# Reading a minibinder's interface with a Salinarimonas thioesterase

The starting design is a 92-residue minibinder that lays its third strand alongside a strand of the target, a thioesterase from Salinarimonas, and rests its first helix on the neighbouring strands and loops. Every structure and binding effect here is a model prediction, not an experimental finding.

Target: MTDTPDIAALRADPRVAHARDVLRFSDCDALGHVNNVVYATLCESGRVTFLRERLPSVERRGVAFVIVKLVIEFEAELHYPGEVETLTWLSRLGRTSFTLSQAILSGDTRAAKAEGVCVAIDEATRKPIAFEGETRAMMEGLVVG

Starting design: GKRWRLEEFIIAFDPDGGGTAEVEPKLYDDDGNRKVITLSVTDPNLTEEQKVDILEAALLDYIDDEDDDDEADEIDEAFRDYRRRRRRRRRR

Predicted starting complex, target first:
Amino acid sequence: MTDTPDIAALRADPRVAHARDVLRFSDCDALGHVNNVVYATLCESGRVTFLRERLPSVERRGVAFVIVKLVIEFEAELHYPGEVETLTWLSRLGRTSFTLSQAILSGDTRAAKAEGVCVAIDEATRKPIAFEGETRAMMEGLVVG
Amino acid sequence: GKRWRLEEFIIAFDPDGGGTAEVEPKLYDDDGNRKVITLSVTDPNLTEEQKVDILEAALLDYIDDEDDDDEADEIDEAFRDYRRRRRRRRRR
């Protein structure tokens, strides 16, 4: 996983999507720590936020996304009670796939870094579909890094 | 960014639990560093063939082939071989 850009710069970048989630008591394990599986849920919340806010026209055109890789590096514990901010941005654009990079934040502390690879498919045929033309140009403008 | 090239890979399908298609490429860079990554599709609403198509597309994007068409041809050949074996299993 590549190094994450500076958090302050990411927070200010209009290409970066922000998801905010409130931690629940049920997210904690018996040791009082937020369960590791919850981090994947926070990543999913961030991905959905990015797709909805930055790529809404792509989904309307009958394109769905399939995740093929998710890597999470745990860096600090999350503690209940609390709020989590997940930053999500496009870090790589391929022909049919793209990478979303994520930072899971508790205040100014980065609790985790993540990277997910997604493939675009035609919703009707379920075959991979290339990013072309106006769609590709728009996505190229979203790439951070 | 770092350019990763394909050394070899395995394509597999596990039908249990709604089915998981997986590819495990062995990759190397220009400095000789090696890694193995796993790309997988588990969505139960996709057929084995659809999952394999998605993995092939992801792998081709992951591999830098600007300098050498032989890597893309090697990938095509391996997936064609996998699909031939799969068709035989399906027809049995």
């Amino acid at each position: 996983m590549t190094d994450t850009p500076d958090i302050a710069a990411l927070r200010a970048d209009p290409r970066v999507a922000h998801a905010r989630d409130v931690l629940r008591f049920s997210d904690c394990d018996a040791l009082g720590h937020v369960n590791n599986v919850v981090y994947a849920t926070l990543c999913e919340s961030g991905r959905v936020t990015f797709l909805r806010e930055r790529l809404p026209s792509v989904e309307r055109r009958g394109v769905a996304f399939v995740i093929v890789k998710l890597v999470i590096e745990f860096e600090a514990e999350l503690h209940y009670p609390g709020e989590v901010e997940t930053l999500t941005w496009l870090s790589r654009l391929g022909r049919t796939s793209f990478t979303l990079s994520q930072a899971i934040l508790s205040g100014d502390t980065r609790a985790a870094k993540a990277e997910g690879v997604c493939v675009a498919i035609d919703e009707a045929t379920r075959k991979p579909i290339a990013f072309e033309g106006e769609t590709r140009a728009m996505m190229e403008g979203l790439v951070v890094g | 960014g770092k350019r990763w090239r394909l050394e070899e890979f395995i394509i597999a399908f596990d039908p249990d639990g709604g089915g998981t298609a997986e590819v495990e490429p062995k990759l190397y860079d220009d400095d000789g560093n090696r890694k193995v990554i796993t790309l997988s599709v588990t969505d139960p609403n996709l057929t084995e063939e659809q999952k394999v198509d998605i993995l092939e597309a992801a792998l081709l994007d992951y591999i830098d082939d600007e300098d050498d068409d032989d890597e893309a041809d090697e990938i095509d050949e391996a997936f064609r071989d996998y699909r031939r074996r799969r068709r035989r299993r399906r027809r049995r």

On binder strand 3, L39 touches target K69, S40 forms a backbone hydrogen bond with target V68, and V41 meets target V66. In the following loop, N45 and L46 reach target R126, as does Q50 on helix 1. Further along that helix, I54 sits against target V66, V119 and I121, while D53 and A57 flank target P128. D61 hydrogen-bonds to target R95, T96 and S97.

All substitutions are in the binder, and each candidate is built from and compared with the current lead, the best design so far.

## 1. L39F, S40T, Q50E, R80S

Problem: Are L39F, S40T, Q50E and R80S together expected to enhance or reduce affinity?

Solution: They are expected to enhance it, and all four carry forward in the new lead. Where leucine touched only target K69, the larger F39 ring also reaches target V68 and V117. T40 keeps the backbone bond, and threonine generally suits strands. E50 adds a salt bridge to target R126, unchanged D53 gains one with target K127, and position 80 on helix 2 stays off the interface. Broader packing and charge pairing plausibly help, but the credit cannot be divided.

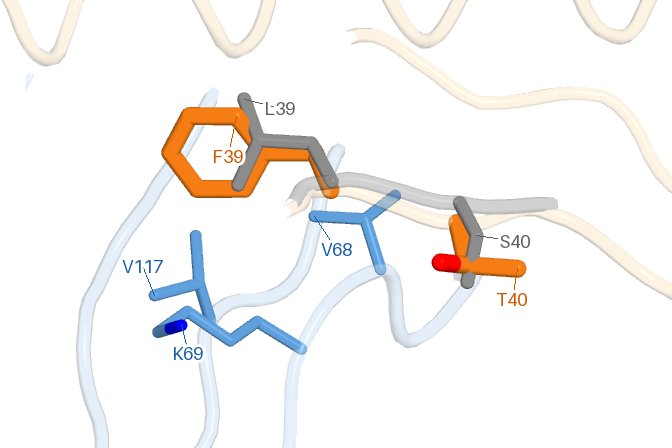
L39F and S40T beside target V68, K69 and V117, with old side chains gray, new ones orange and target residues blue. The close-ups each come from a single predicted structure, whose polar contacts are dashed; the text goes by what most predictions agree on, which may be fewer bonds.

## 2. R3K, L27I, E50Q, A72K

Problem: Is the R3K, L27I, E50Q, A72K variant a weaker or stronger predicted partner?

Solution: Weaker, it appears. Neutral Q50 still leans on target R126 but gives up the salt bridge, and binder V41 loses touch with target V66. The other three positions make no lasting target contact. The missing charge is a reasonable suspect, though it is not isolated.

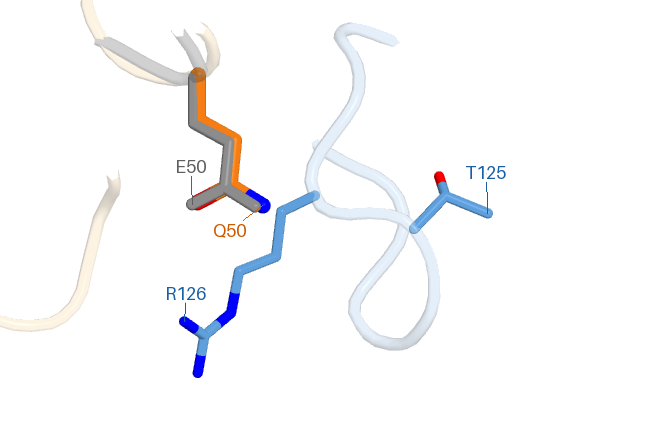
E50Q near target T125 and R126.

## 3. V41K, E50Q, I54A, L60V

Problem: Can a candidate with V41K, E50Q, I54A and L60V out-bind the current lead?

Solution: No, it is predicted to fall far short. No reliable bound arrangement emerges, so we can reason only from the lead's contacts. Alanine at 54 would leave the hydrophobic patch of target V66, V119 and I121 underfilled, K41 would bring charge beside it, and Q50 cannot form the salt bridge. L60, on helix 1, has no regular target contact to lose.

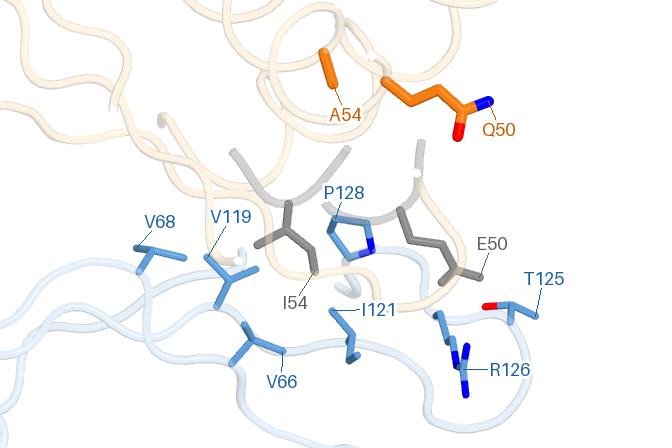
I54A and E50Q laid onto the earlier design's pose, near target V66, V119, I121 and R126.

## 4. F39Y, T40A, D53T, I54W

Problem: Do F39Y, T40A, D53T and I54W make this a better or a worse binder?

Solution: A much worse one, by prediction. Its placement on the target is uncertain. Tryptophan may crowd the patch that I54 fits, and T53 lacks the charge that pairs with target K127. On strand 3, tyrosine adds a hydroxyl near target valines, while alanine favors strands less than threonine does.

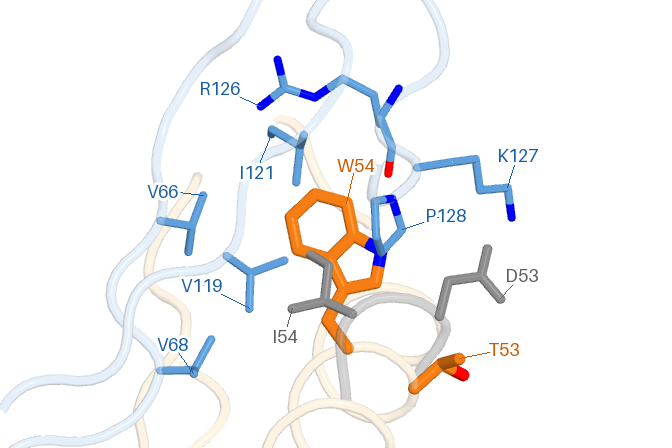
I54W and D53T near target V66, V119, I121, K127 and P128.

## 5. D53E, D61W

Problem: Do D53E and D61W weaken or strengthen the modelled association?

Solution: They weaken it greatly, leaving no dependable pose. E53 retains the negative charge on a longer arm. W61 is the more drastic change, replacing a small carboxylate that accepts hydrogen bonds from the target's R95–S97 turn with a bulky ring. That makes it the likelier cause.

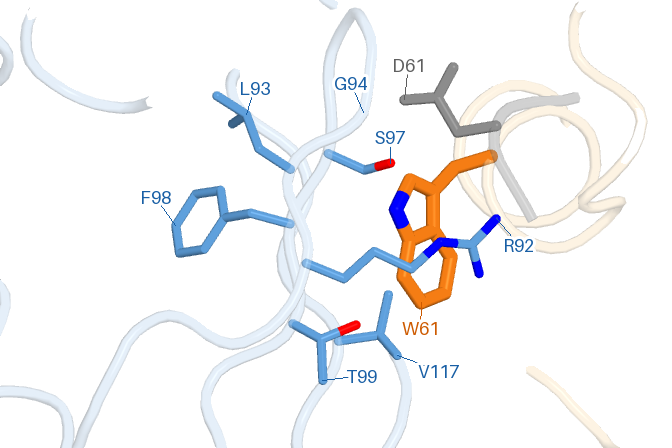
D61W near target R92, G94, S97 and V117.

## 6. I11V, G17A, E50Q, A78L

Problem: Do I11V, G17A, E50Q and A78L push the predicted affinity up or down?

Solution: Down. Positions 11, 17 and 78, in strand 1, a loop and helix 2, lie off the interface. As in candidate 2, both the salt bridge to target R126 and binder V41's contact disappear. A repeat with different companions strengthens the case for glutamate at 50 without proving it.

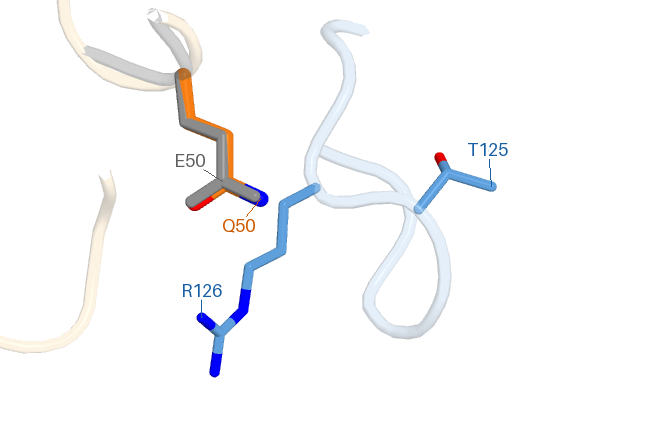
E50Q beside target T125 and R126.

## 7. E49Y, A57D

Problem: Are E49Y and A57D expected to enhance or reduce affinity?

Solution: They are expected to reduce it sharply. On helix 1, E49 grazes target K127, whereas Y49 makes no steady contact. D57 keeps alanine's contact with target P128 and adds a salt bridge to target R95 and a hydrogen bond to target T96, while binder V41 loses its contact. The new bonds may not repay the cost of stripping water from a carboxylate, or losing E49's charge may matter.

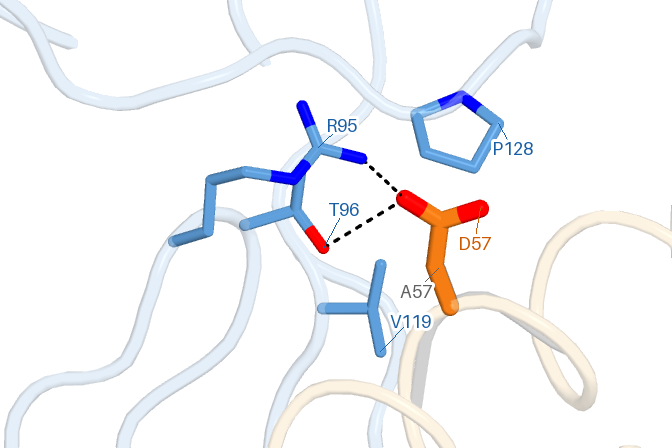
A57D among target R95, T96, V119 and P128.

## 8. E8S, L27I

Problem: Is the E8S, L27I variant a weaker or stronger partner for the target?

Solution: Weaker, the prediction suggests. These positions, on strands 1 and 2, touch the target neither before nor after. Elsewhere, binder D65 gains a salt bridge with target R92 and binder V41 lets go of target V66. The contacts offer no clear explanation.

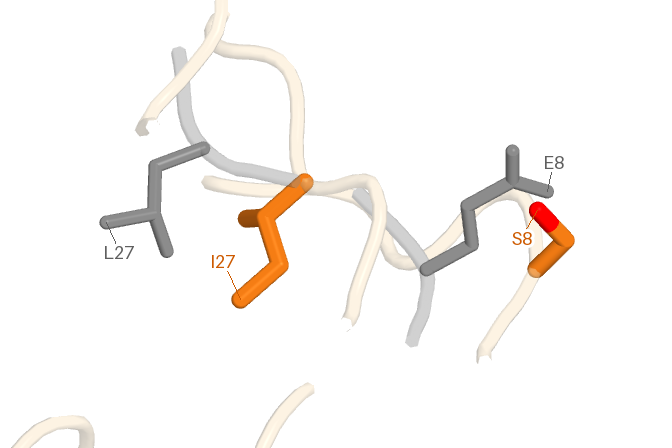
E8S and L27I, with no target residue close enough to draw.

## 9. D68S, R86M

Problem: Can the D68S, R86M variant out-bind the current lead?

Solution: Yes, it is predicted to, and both substitutions join the lead. Each removes a charge away from the interface, in a loop and in helix 2 respectively, and contacts do not account for the gain. Binder V41 loses target V66 here too, so that loss alone is a poor explanation for the earlier setbacks.

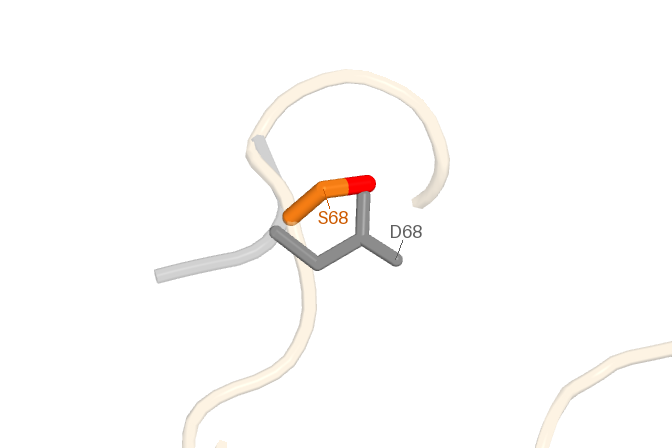
D68S, with no target residue near enough to appear.

## 10. N33E, D53R

Problem: Do N33E and D53R yield a better or a worse binder?

Solution: A worse one, as modelled. Position 33, on strand 3, remains out of contact. R53 forfeits the salt bridge with target K127 and only brushes target P128. A positive side chain probably sits poorly beside this basic loop.

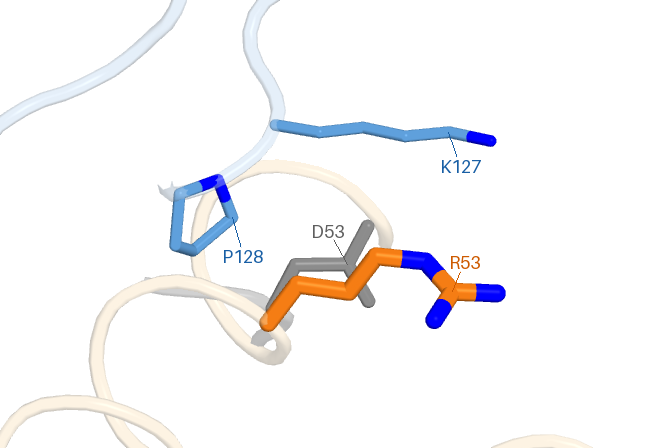
D53R beside target K127 and P128.

## 11. I54F, D61E

Problem: Do I54F and D61E weaken or strengthen the predicted association?

Solution: They weaken it severely, and no trustworthy pose results. Both preserve chemical character while adding size. F54 may fit the target's hydrophobic patch poorly, and E61's extra methylene may carry its carboxylate past the target's R95–S97 turn. Either could be responsible.

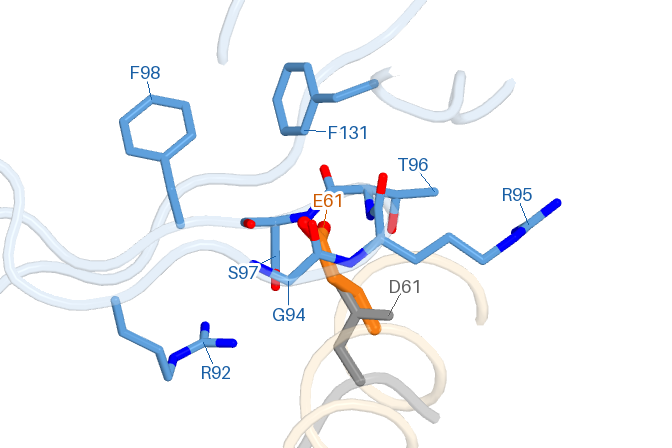
D61E laid onto the earlier design's pose, near target G94, R95, T96 and S97.

## 12. F39W, L46E, I54R, D61S

Problem: Do F39W, L46E, I54R and D61S move the computed affinity up or down?

Solution: Far down, with the binding position unresolved. L46 and I54 both cover target V66 in the lead, so their replacements would put charges on a nonpolar surface. S61 offers only a hydroxyl in place of a carboxylate, and W39 needs more room than phenylalanine.

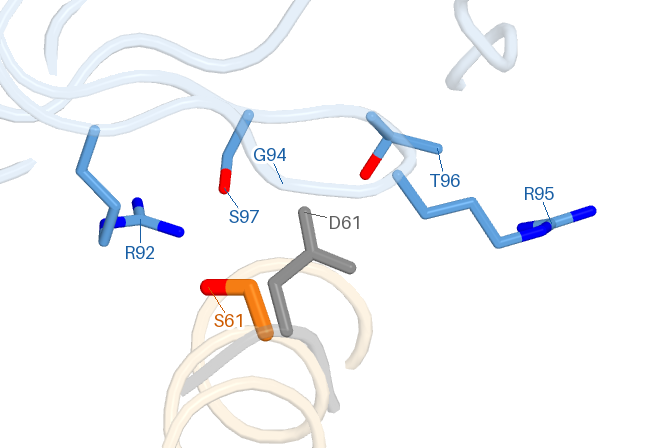
D61S laid onto the earlier design's pose, near target R92, R95, T96 and S97.

## 13. T38F, D53F

Problem: Are T38F and D53F expected to enhance or reduce affinity?

Solution: A large reduction is expected. On strand 3, T38 skims target V68 and K69, and F38 skims only K69. F53 still rests on target P128 but cannot pair with target K127. As with arginine at 53, losing the acid may hurt, although F38 could contribute.

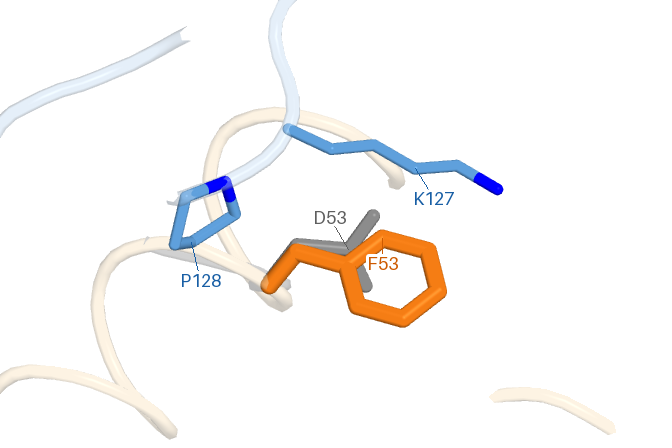
D53F next to target K127 and P128.

## 14. T38Q, D61Q

Problem: Is the T38Q, D61Q variant a weaker or stronger predicted partner?

Solution: Much weaker, it appears. Q38 keeps threonine's glancing contacts. Q61 still touches target G94 and bonds to the backbone of target R95, but aspartate's bonds to target T96 and S97 vanish. This points to the short, charged side chain as the better match for the turn.

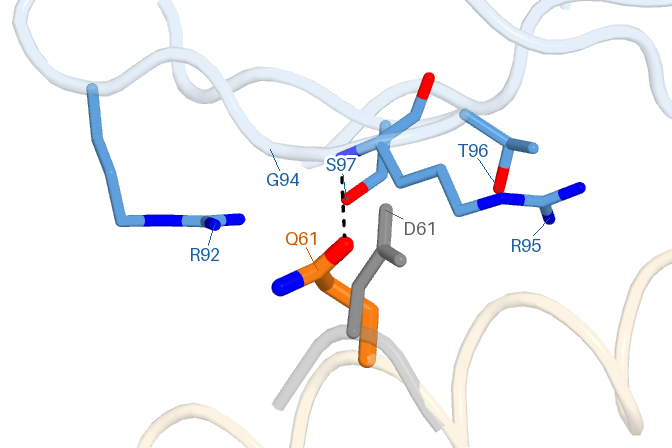
D61Q beside target G94, R95, T96 and S97.

## 15. I37M, N45D, L46A, D61Y

Problem: Can a candidate with I37M, N45D, L46A and D61Y out-bind the current lead?

Solution: No, it is predicted to trail badly. It has no convincing pose. Y61 would probably disrupt the bonds to the target's turn, and A46 would cover less of target V66 and R126. M37 changes a strand 3 residue lying against target K69, while D45 could in principle keep the backbone bond to target R126.

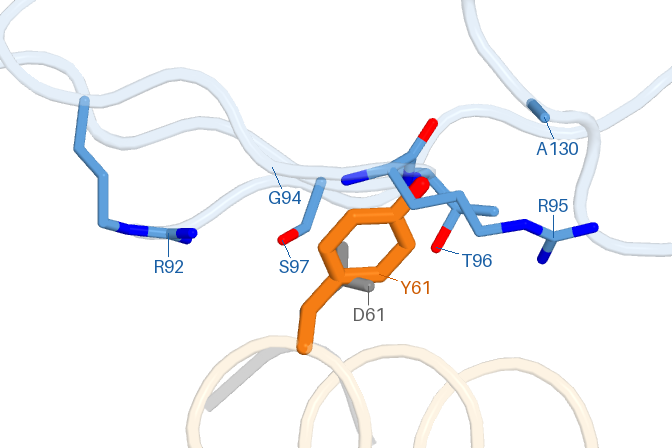
D61Y laid onto the earlier design's pose, near target G94, R95, T96 and S97.

## 16. F39A, E50W

Problem: Do F39A and E50W make a better or a worse binder?

Solution: A far worse one is predicted, with no settled placement. A39 removes the ring that spans target V68, K69 and V117, and W50 trades the partner charge for target R126 for bulk. Either loss, or both, could explain the result.

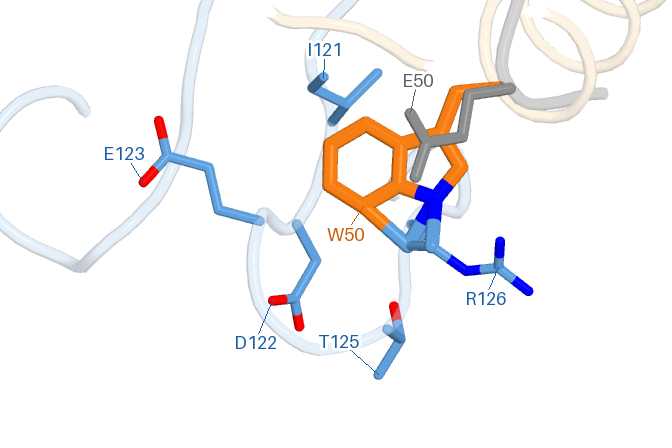
E50W near target I121, D122, T125 and R126.

## What the target asks of a binder

The best design is candidate 9, carrying L39F, S40T, Q50E, D68S, R80S and R86M. It is predicted to bind far better than the start, with a confidently modelled interface.

Final design: GKRWRLEEFIIAFDPDGGGTAEVEPKLYDDDGNRKVITFTVTDPNLTEEEKVDILEAALLDYIDDEDSDDEADEIDEAFSDYRRRMRRRRRR

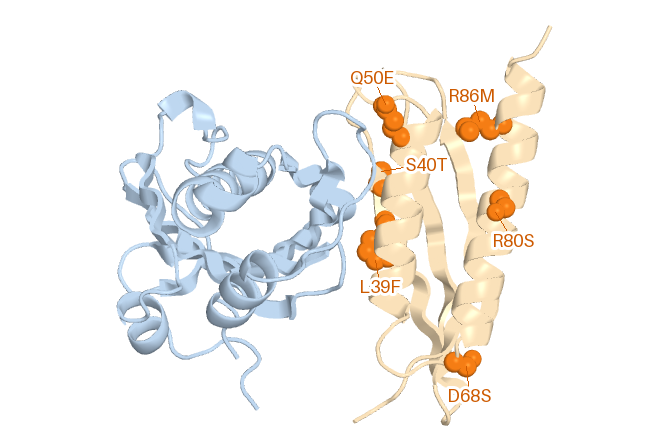
The final complex, with the target pale blue, the binder pale orange and side chains that differ from the start as orange spheres.

The predictions favor a binder strand that pairs with target V68 through the backbone at position 40, with I37 against target K69 and phenylalanine at 39 reaching target V117. They favor aliphatic L46 and I54 over the hydrophobic surface around target V66, and a small A57 beside target P128. Three acids complete the interface: E50 for target R126, D53 for target K127, and D61 for the target's R95–S97 turn.

They disfavor candidates that resize or charge position 54, replace aspartate at 61, remove the negative charge at 50 or 53, or place an acid at 57. Because substitutions always came in groups, these preferences for individual positions remain inferences.